# Changing a minibinder against a bacterial carrier domain-containing protein

The target was a bacterial carrier domain-containing protein, or possibly one domain of it: MDNSLISDIKNIITDTVGRNVIPDPLPDDYQLVGNLLDSLAVTNLIIALEEYFGFIFNDDELSAEAFETVLSLAELVSGKIKS

The starting design was a minibinder of 72 residues: NRRRRRRRRRRRIEIEEIREERAEINKREFEALAKQAKNPRKRERIKKLGPFFFKFLIVEAENLLKKLEEAQ

Co-folded model of the target and the binder:
Amino acid sequence: MDNSLISDIKNIITDTVGRNVIPDPLPDDYQLVGNLLDSLAVTNLIIALEEYFGFIFNDDELSAEAFETVLSLAELVSGKIKS
Amino acid sequence: NRRRRRRRRRRRIEIEEIREERAEINKREFEALAKQAKNPRKRERIKKLGPFFFKFLIVEAENLLKKLEEAQ
Repeated sequence: MDNSLISDIKNIITDTVGRNVIPDPLPDDYQLVGNLLDSLAVTNLIIALEEYFGFIFNDDELSAEAFETVLSLAELVSGKIKS
Repeated sequence: NRRRRRRRRRRRIEIEEIREERAEINKREFEALAKQAKNPRKRERIKKLGPFFFKFLIVEAENLLKKLEEAQ
């Protein structure tokens, strides 16, 4: 797992929810869904990720488990980039 | 104990009303997000995310209930 990918994802999350609600540093295993991200924030994050990385998530990839932490999200994004 | 049951039921009704009001606000904000999209393809993408958005509303409601129960 590339540290620059994780850093990019954390920056995109920060831009989505605002710096004032983000732990500093944001732990890789910090719970996102149900904690940091509400339903609207997750939607904005999906769009931001798709725009930044140049892919579109499949419907079966969009799950609460995938967006649970930075690590789970990075695994999903890494798979999309490398496919 | 009827008094205790009545108080718990009333509190659950109030919590449920708050969750419903938040869900309606979030639904309207989601619809506004789609309308604000400059690109028709992006607008359609946001609409396609609707089922996923509503799945997360359930998770959000469950977490809110958990926090309120802990405050008791």

The site centered on a largely hydrophobic helical surface formed by target L40, V42, T43, I46 and I47, together with L62, A64 and F67. Target D38 and S39 offered polar contacts at one end, and the acidic E50 and E51 at the other. The starting binder met this surface mainly with its second helix, assisted by its first.

All structures and outcomes here were model predictions, and experiments might show something different. Each trial was made from, and compared with, the best design up to that point, called the parent sequence.

## Trial 1: R45W

Binder R45, in the second helix, formed a salt bridge with target E50 and a hydrogen bond to the backbone of target F57. Taken on its own, R45W appeared to strongly disfavor predicted binding. The variant could not be placed reliably on the target. Tryptophan lacks arginine's positive charge and flexible reach, so it probably could not serve both polar partners.

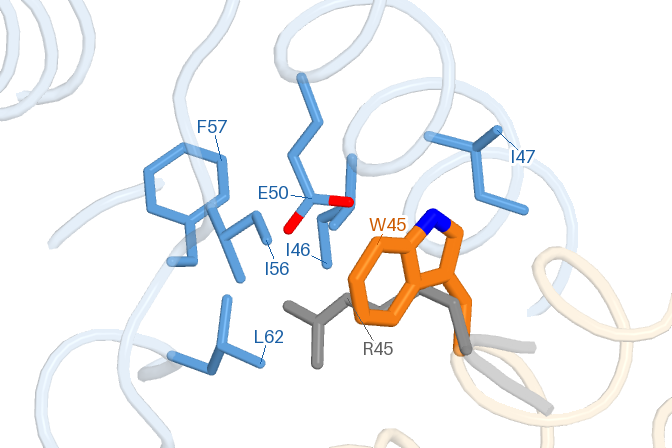
R45W is shown with the old side chain in gray, the new one in orange, and target residues, including E50 and F57, in blue. Only one of the repeated predictions is pictured each time, with dashes for its possible hydrogen bonds; the text follows the consensus of the predictions, so the two can differ.

## Trial 2: R45Y/L49G

This pair replaced the same arginine along with binder L49, which lay one helical turn away against target I46 and I47. Against the target, the variant was predicted to perform far worse than the parent sequence, and no dependable complex emerged. Tyrosine removed the charge, while glycine removed a hydrophobic side chain and may have loosened the helix. Either loss could have been responsible.

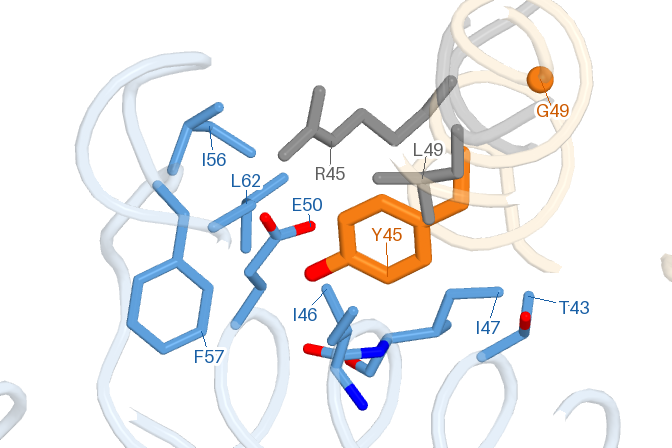
R45Y/L49G is overlaid on the parent's pose, near target I46, I47, E50 and F57.

## Trial 3: E29Y/F53M

Binder E29, in the first helix, touched target L40, and binder F53, in the second, rested on target S39 and L40. With E29Y/F53M, the modelled interaction was undermined. The binder's position became uncertain. Flexible methionine may have covered this surface less well than a flat ring, although the bulky tyrosine could also have interfered.

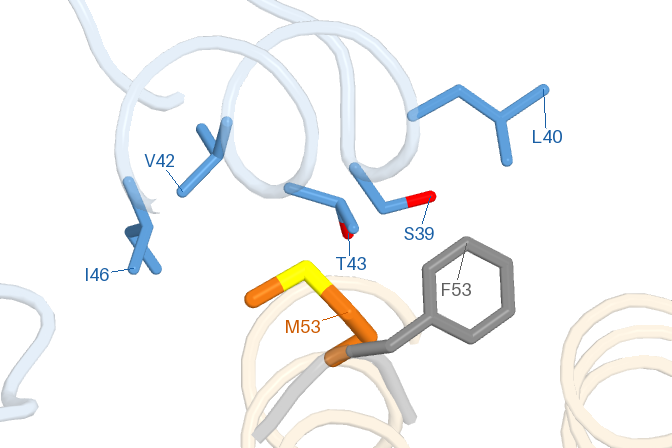
F53M is shown beside target S39, L40 and T43.

## Trial 4: E29M/F52M/E60L

Binder E29 leaned on target L40, while binder F52 sat among target V42, I46, L62, S63 and F67. Binder E60 hydrogen-bonded to target S39 but lay close to the like charge of target D38. Taken together, the three changes appeared to disfavor predicted binding, leaving no trustworthy pose. Any relief of charge repulsion may have been outweighed by losing a hydrogen-bond acceptor or a well-fitted ring.

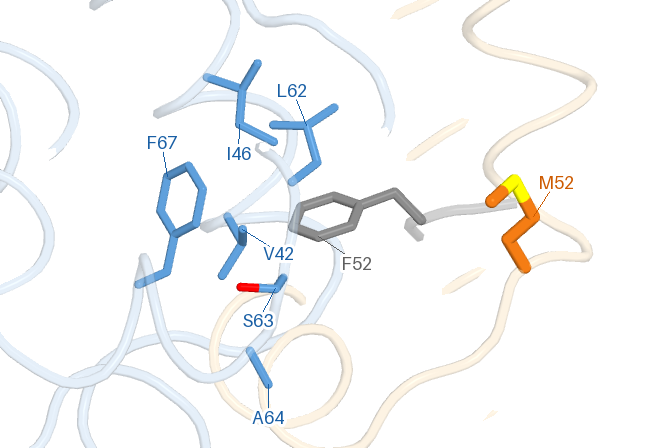
F52M is overlaid on the parent's pose, among target V42, I46, L62 and F67.

## Trial 5: F30V/F56L

Binder F30 touched target T43, and binder F56 covered target V33, S39, V42 and A64. In the predictions, the F30V/F56L variant performed about on par with the parent sequence, which was retained. Binder V30 had no lasting contact, while L56 kept target S39, V42 and A64. Neither aromatic ring therefore seemed essential.

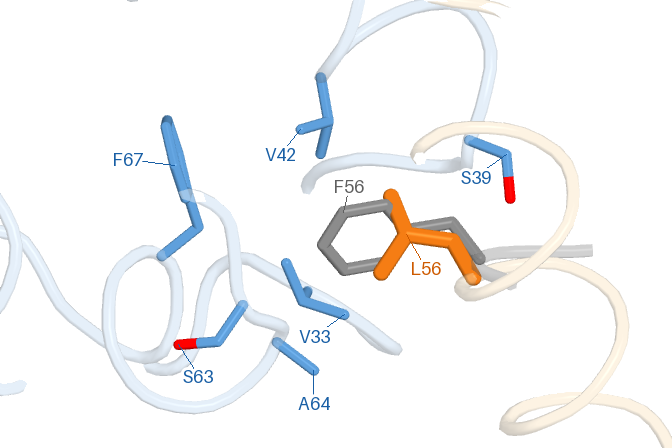
F56L is shown with target V33, S39, V42 and A64.

## Trial 6: R22Y

Binder R22 sat in the first helix and made no consistent contact with the target. Due to R22Y, the predicted interaction was reinforced, and the change was carried forward. The tyrosine made no consistent contact either, so the contacts did not explain the gain. An effect on the binder's own fold was one possibility.

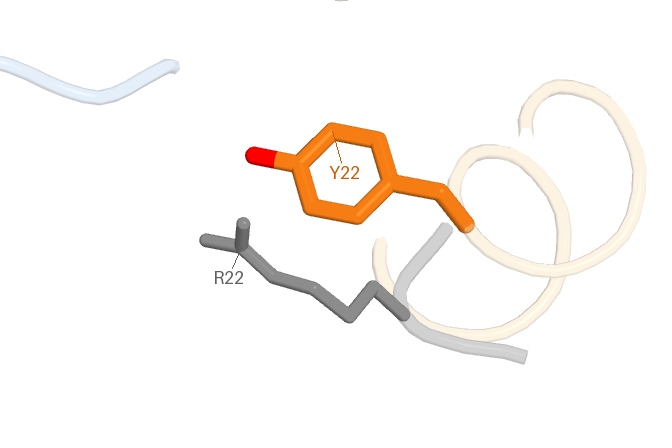
R22Y is shown with no target residue near enough to draw.

## Trial 7: F52I/F56M

Binder F52 occupied the patch around target V42, I46, L62 and F67, and binder F56 touched target V33, D38, S39, V42 and A64. As a pair, these changes appeared to disfavor binding in the model.

The binder shifted, bringing I52 against target D59 and L62, and M56 against target S63, A64 and F67. Other contacts were traded: binder F30 reached target S39, for example, while binder L49 left target I47. The shorter, branched isoleucine may have been unable to hold the helix where phenylalanine had.

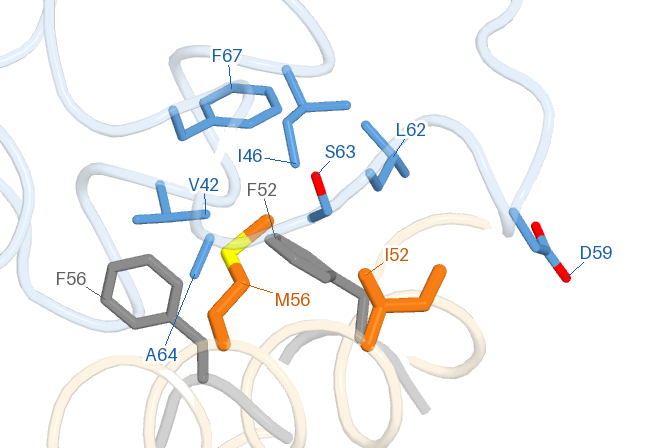
F52I/F56M is shown with target D59, L62, S63, A64 and F67.

## Trial 8: E17A/I58A

Neither binder E17, in the first helix, nor I58, in the second, engaged the target steadily. The E17A/I58A variant was predicted to perform better than the parent sequence and replaced it. The alanines also stayed out of the interface, leaving no explanation in the contacts. Alanine favors helices, which might have helped the binder hold its shape.

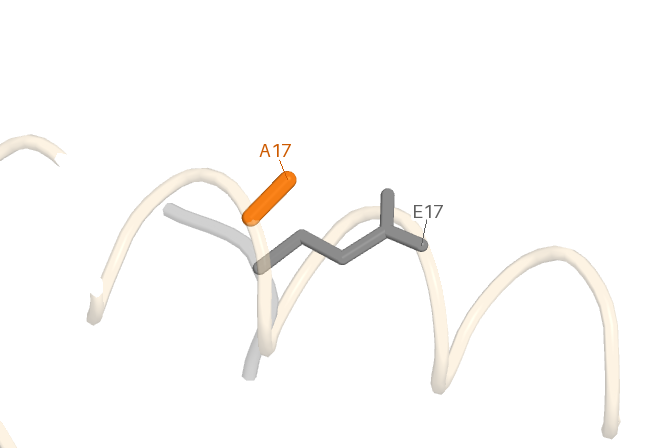
E17A is shown with no target residue within drawing range.

## Trial 9: F52Y/F53Y

Each change added a hydroxyl to a binder ring, with F52 lying against target V42, I46, L62 and S63, and F53 against target S39 and L40. Due to F52Y/F53Y, the computed interaction was severely undermined.

Binder Y53 kept the same partners. Y52 still touched target L62 and gained a hydrogen bond to target D59, but lost V42, I46 and S63. Burying a hydroxyl among hydrophobic groups is costly, so the ring may have turned toward a polar partner at the expense of more valuable packing.

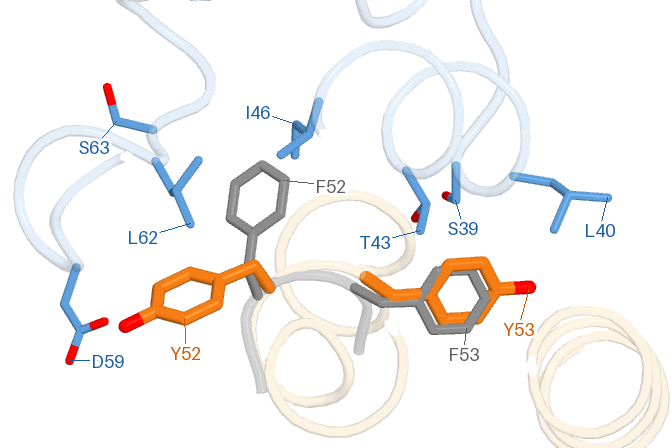
F52Y/F53Y is shown with target S39, L40, I46, D59 and L62.

## Trial 10: L49V/F52A/F53L

These changes shrank three binder side chains: L49 on target I46 and I47, F52 in the patch around target V42 and L62, and F53 on target S39 and L40. Taken together, they appeared to strongly disfavor predicted binding. No convincing docked arrangement remained, probably because too much hydrophobic surface was removed at once.

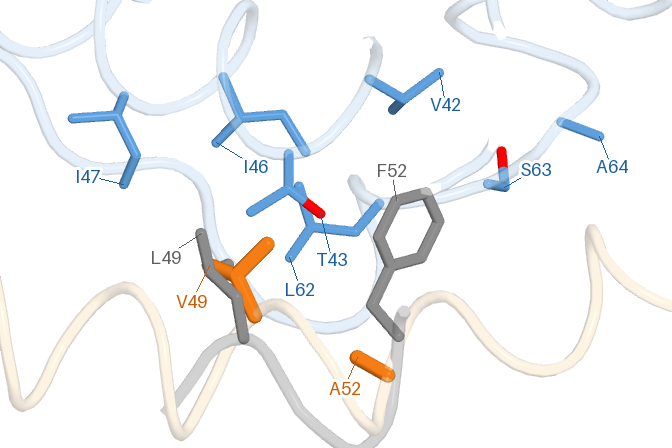
L49V/F52A is shown with target V42, I46, I47 and L62.

## Trial 11: L49F/E60Q

Binder L49 met target I46 and I47, while binder E60 lay against target D38 and hydrogen-bonded to both the side chain and backbone of target S39. The L49F/E60Q variant was predicted to perform far worse than the parent sequence. Its placement was too uncertain to read contacts from. Phenylalanine may have crowded the target's isoleucines, or neutral glutamine may have accepted hydrogen bonds less strongly than a carboxylate.

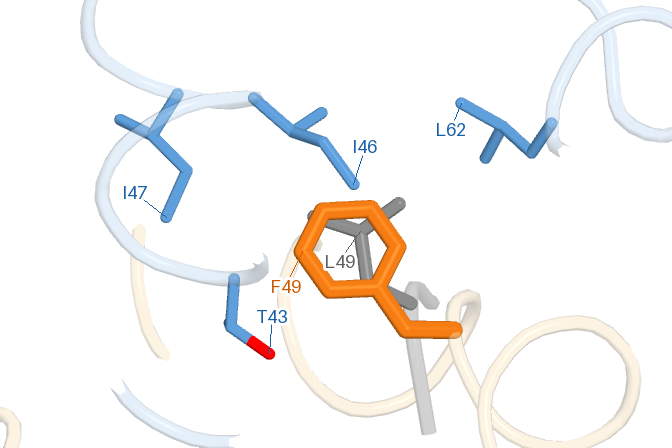
L49F is shown beside target T43, I46, I47 and L62.

## Trial 12: R45K/L57M

Binder R45 rested on target I47 as well as linking target E50 and the F57 backbone. Binder L57 touched target S39 and shared a backbone hydrogen bond with it. With R45K/L57M, the predicted interaction was weakened.

Lysine kept only the salt bridge to target E50, and methionine merely grazed target S39. This suggested that arginine's branched, hydrogen-bonding tip offered more than charge alone, although L57M could have shared the blame.

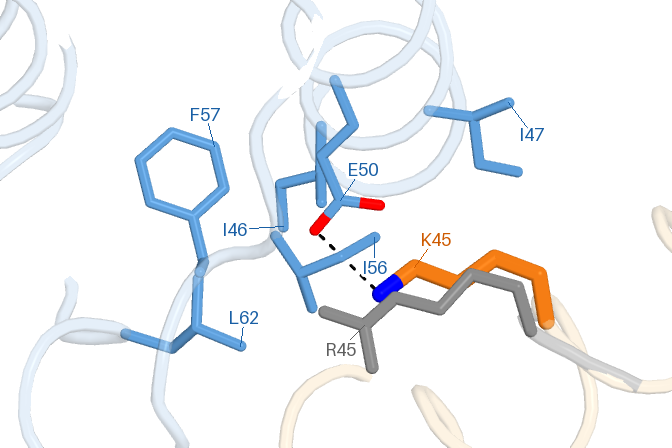
R45K is shown with target I47, E50 and F57.

## Trial 13: F56I/E60D

Binder F56 covered target V33, S39, V42 and A64, and binder E60 bonded to target S39 while sitting near the negative charge of target D38. As a pair, F56I/E60D appeared to favor predicted binding, and both changes were kept.

Binder I56 retained target V33, S39 and A64. D60 still touched target D38 and bonded to the S39 backbone, but the close approach of like charges was gone. The shorter acid may thus have eased repulsion, though its effect was not isolated. The gain came despite some losses, including the bond from position 60 to the target S39 side chain and binder L57's contacts with that serine.

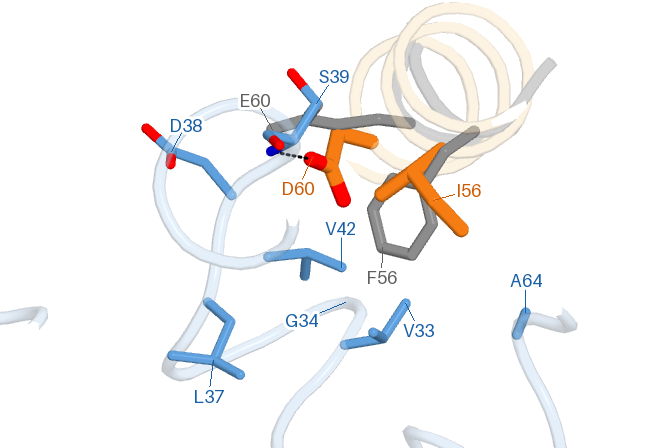
F56I/E60D is shown with target V33, D38, S39 and A64.

## Trial 14: E29D/F53L

Binder E29 and F53 both lay against target L40, with F53 also reaching target S39. Against the target, the E29D/F53L variant was computed to perform far worse than the parent sequence. It found no well-defined pose. Both replacements were smaller and plausibly left target L40 poorly covered.

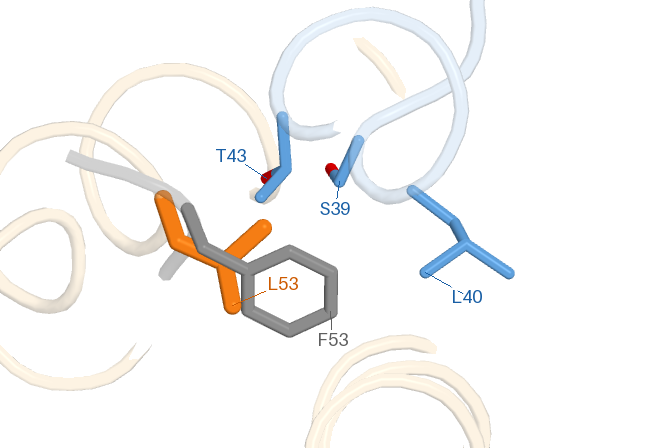
F53L is shown next to target S39, L40 and T43.

## Trial 15: R45W/F52Y

Binder R45 still engaged target I47, E50 and the F57 backbone, and binder F52 sat among target V42, I46, L62, S63 and F67. Due to R45W/F52Y, the modelled interaction was badly undermined, and the complex could not be predicted with confidence. R45W had been very damaging alone in an earlier parent and may have sufficed here, so the tyrosine's share was unclear.

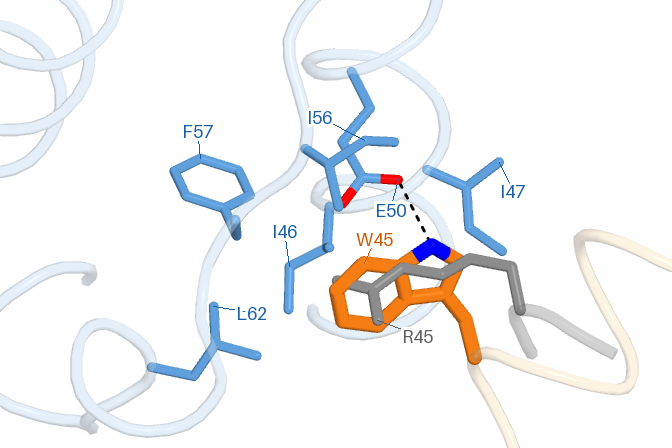
R45W is shown near target I47, E50 and F57.

## Trial 16: Q36N/V59I

Binder Q36, in the first helix, and V59, in the second, had no regular partners on the target. Taken together, Q36N/V59I appeared to favor binding in the model, and the pair entered the parent sequence. Binder N36 remained out of steady contact, I59 brushed target A64, and binder L33 gained contact with target T43. Snugger packing may have helped, but these small differences were a thin explanation.

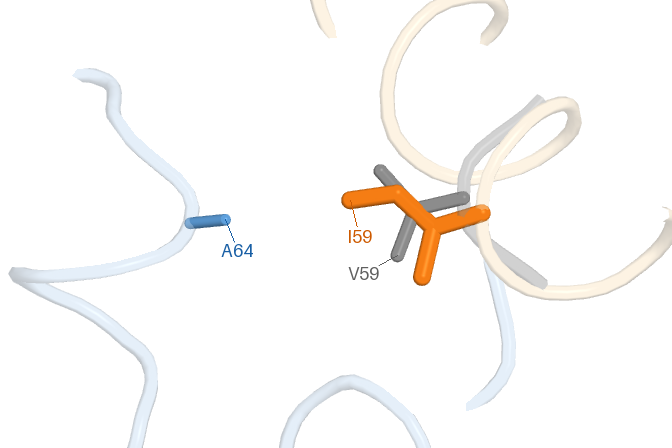
V59I is shown beside target A64.

## Trial 17: R11S/K27V/K42T

Binder R11, in a loop, and K27, in the first helix, made no sustained target contact. Binder K42, in the second helix, touched target I47 and formed a salt bridge with target E51. The R11S/K27V/K42T variant was predicted to perform better than the parent sequence and was adopted.

Binder T42 hydrogen-bonded to target E51, while S11 and V27 remained without partners. Elsewhere, binder N63 gained a hydrogen bond to the backbone of target G34, and binder L33 lost target L40, T43 and N44. A short polar side chain apparently sufficed at position 42, but no single change could be credited.

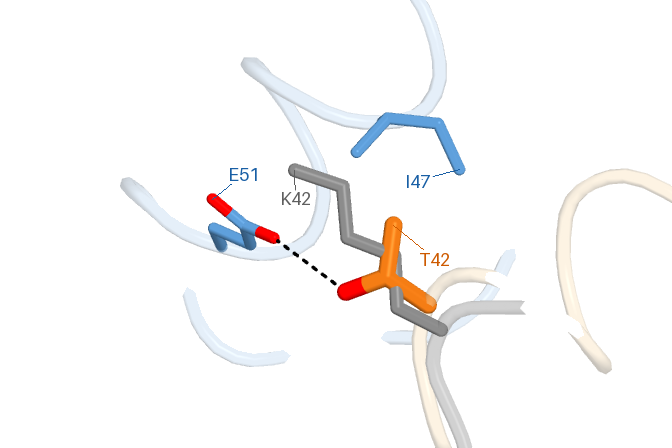
K42T is shown beside target I47 and E51.

## The final design

The last variant was the best overall, and its predicted binding was far better than that of the start: NRRRRRRRRRSRIEIEAIREEYAEINVREFEALAKNAKNPRTRERIKKLGPFFFKILAIDAENLLKKLEEAQ

It carried R11S/E17A/R22Y/K27V/Q36N/K42T/F56I/I58A/V59I/E60D, and its interface was modelled with confidence.

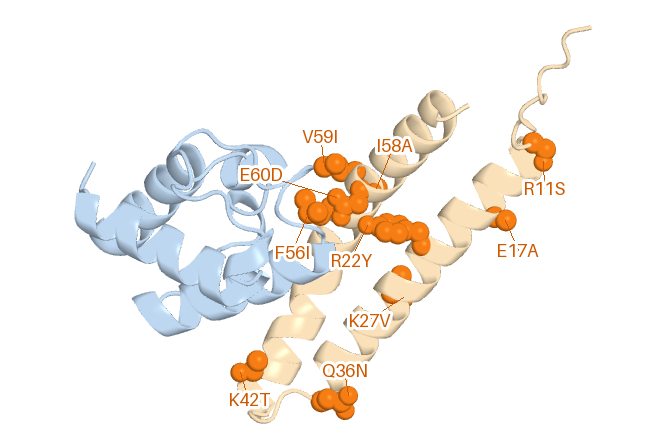
The final complex is shown with the target in pale blue, the binder in pale orange, and side chains that differ from the start as orange spheres.

## What this target wanted from a binder

The predictions favored a hydrophobic center on the binder's second helix: L49 against target I46 and I47, F52 among target V42, I46, L62 and F67, and F53 over target S39 and L40. Every variant that altered this trio fared worse, whether the replacement was smaller, larger or more polar, though none was changed alone. Binder E29 and I46 also lined the interface, but E29 was changed only alongside that center, and I46 was never tested.

At one edge, the predictions favored arginine at binder position 45, reaching both target E50 and the F57 backbone, with threonine at 42 an acceptable partner for target E51. At the other, they favored isoleucine at 56 paired with aspartate at 60, which held the target S39 backbone without bringing its charge close to target D38. Changes away from the interface also helped, for reasons the contacts did not reveal.

The designs to avoid, by these predictions, were those that put an aromatic residue at position 45, shrank or enlarged the hydrophobic center, or traded the packing of binder F52 for a new hydrogen bond.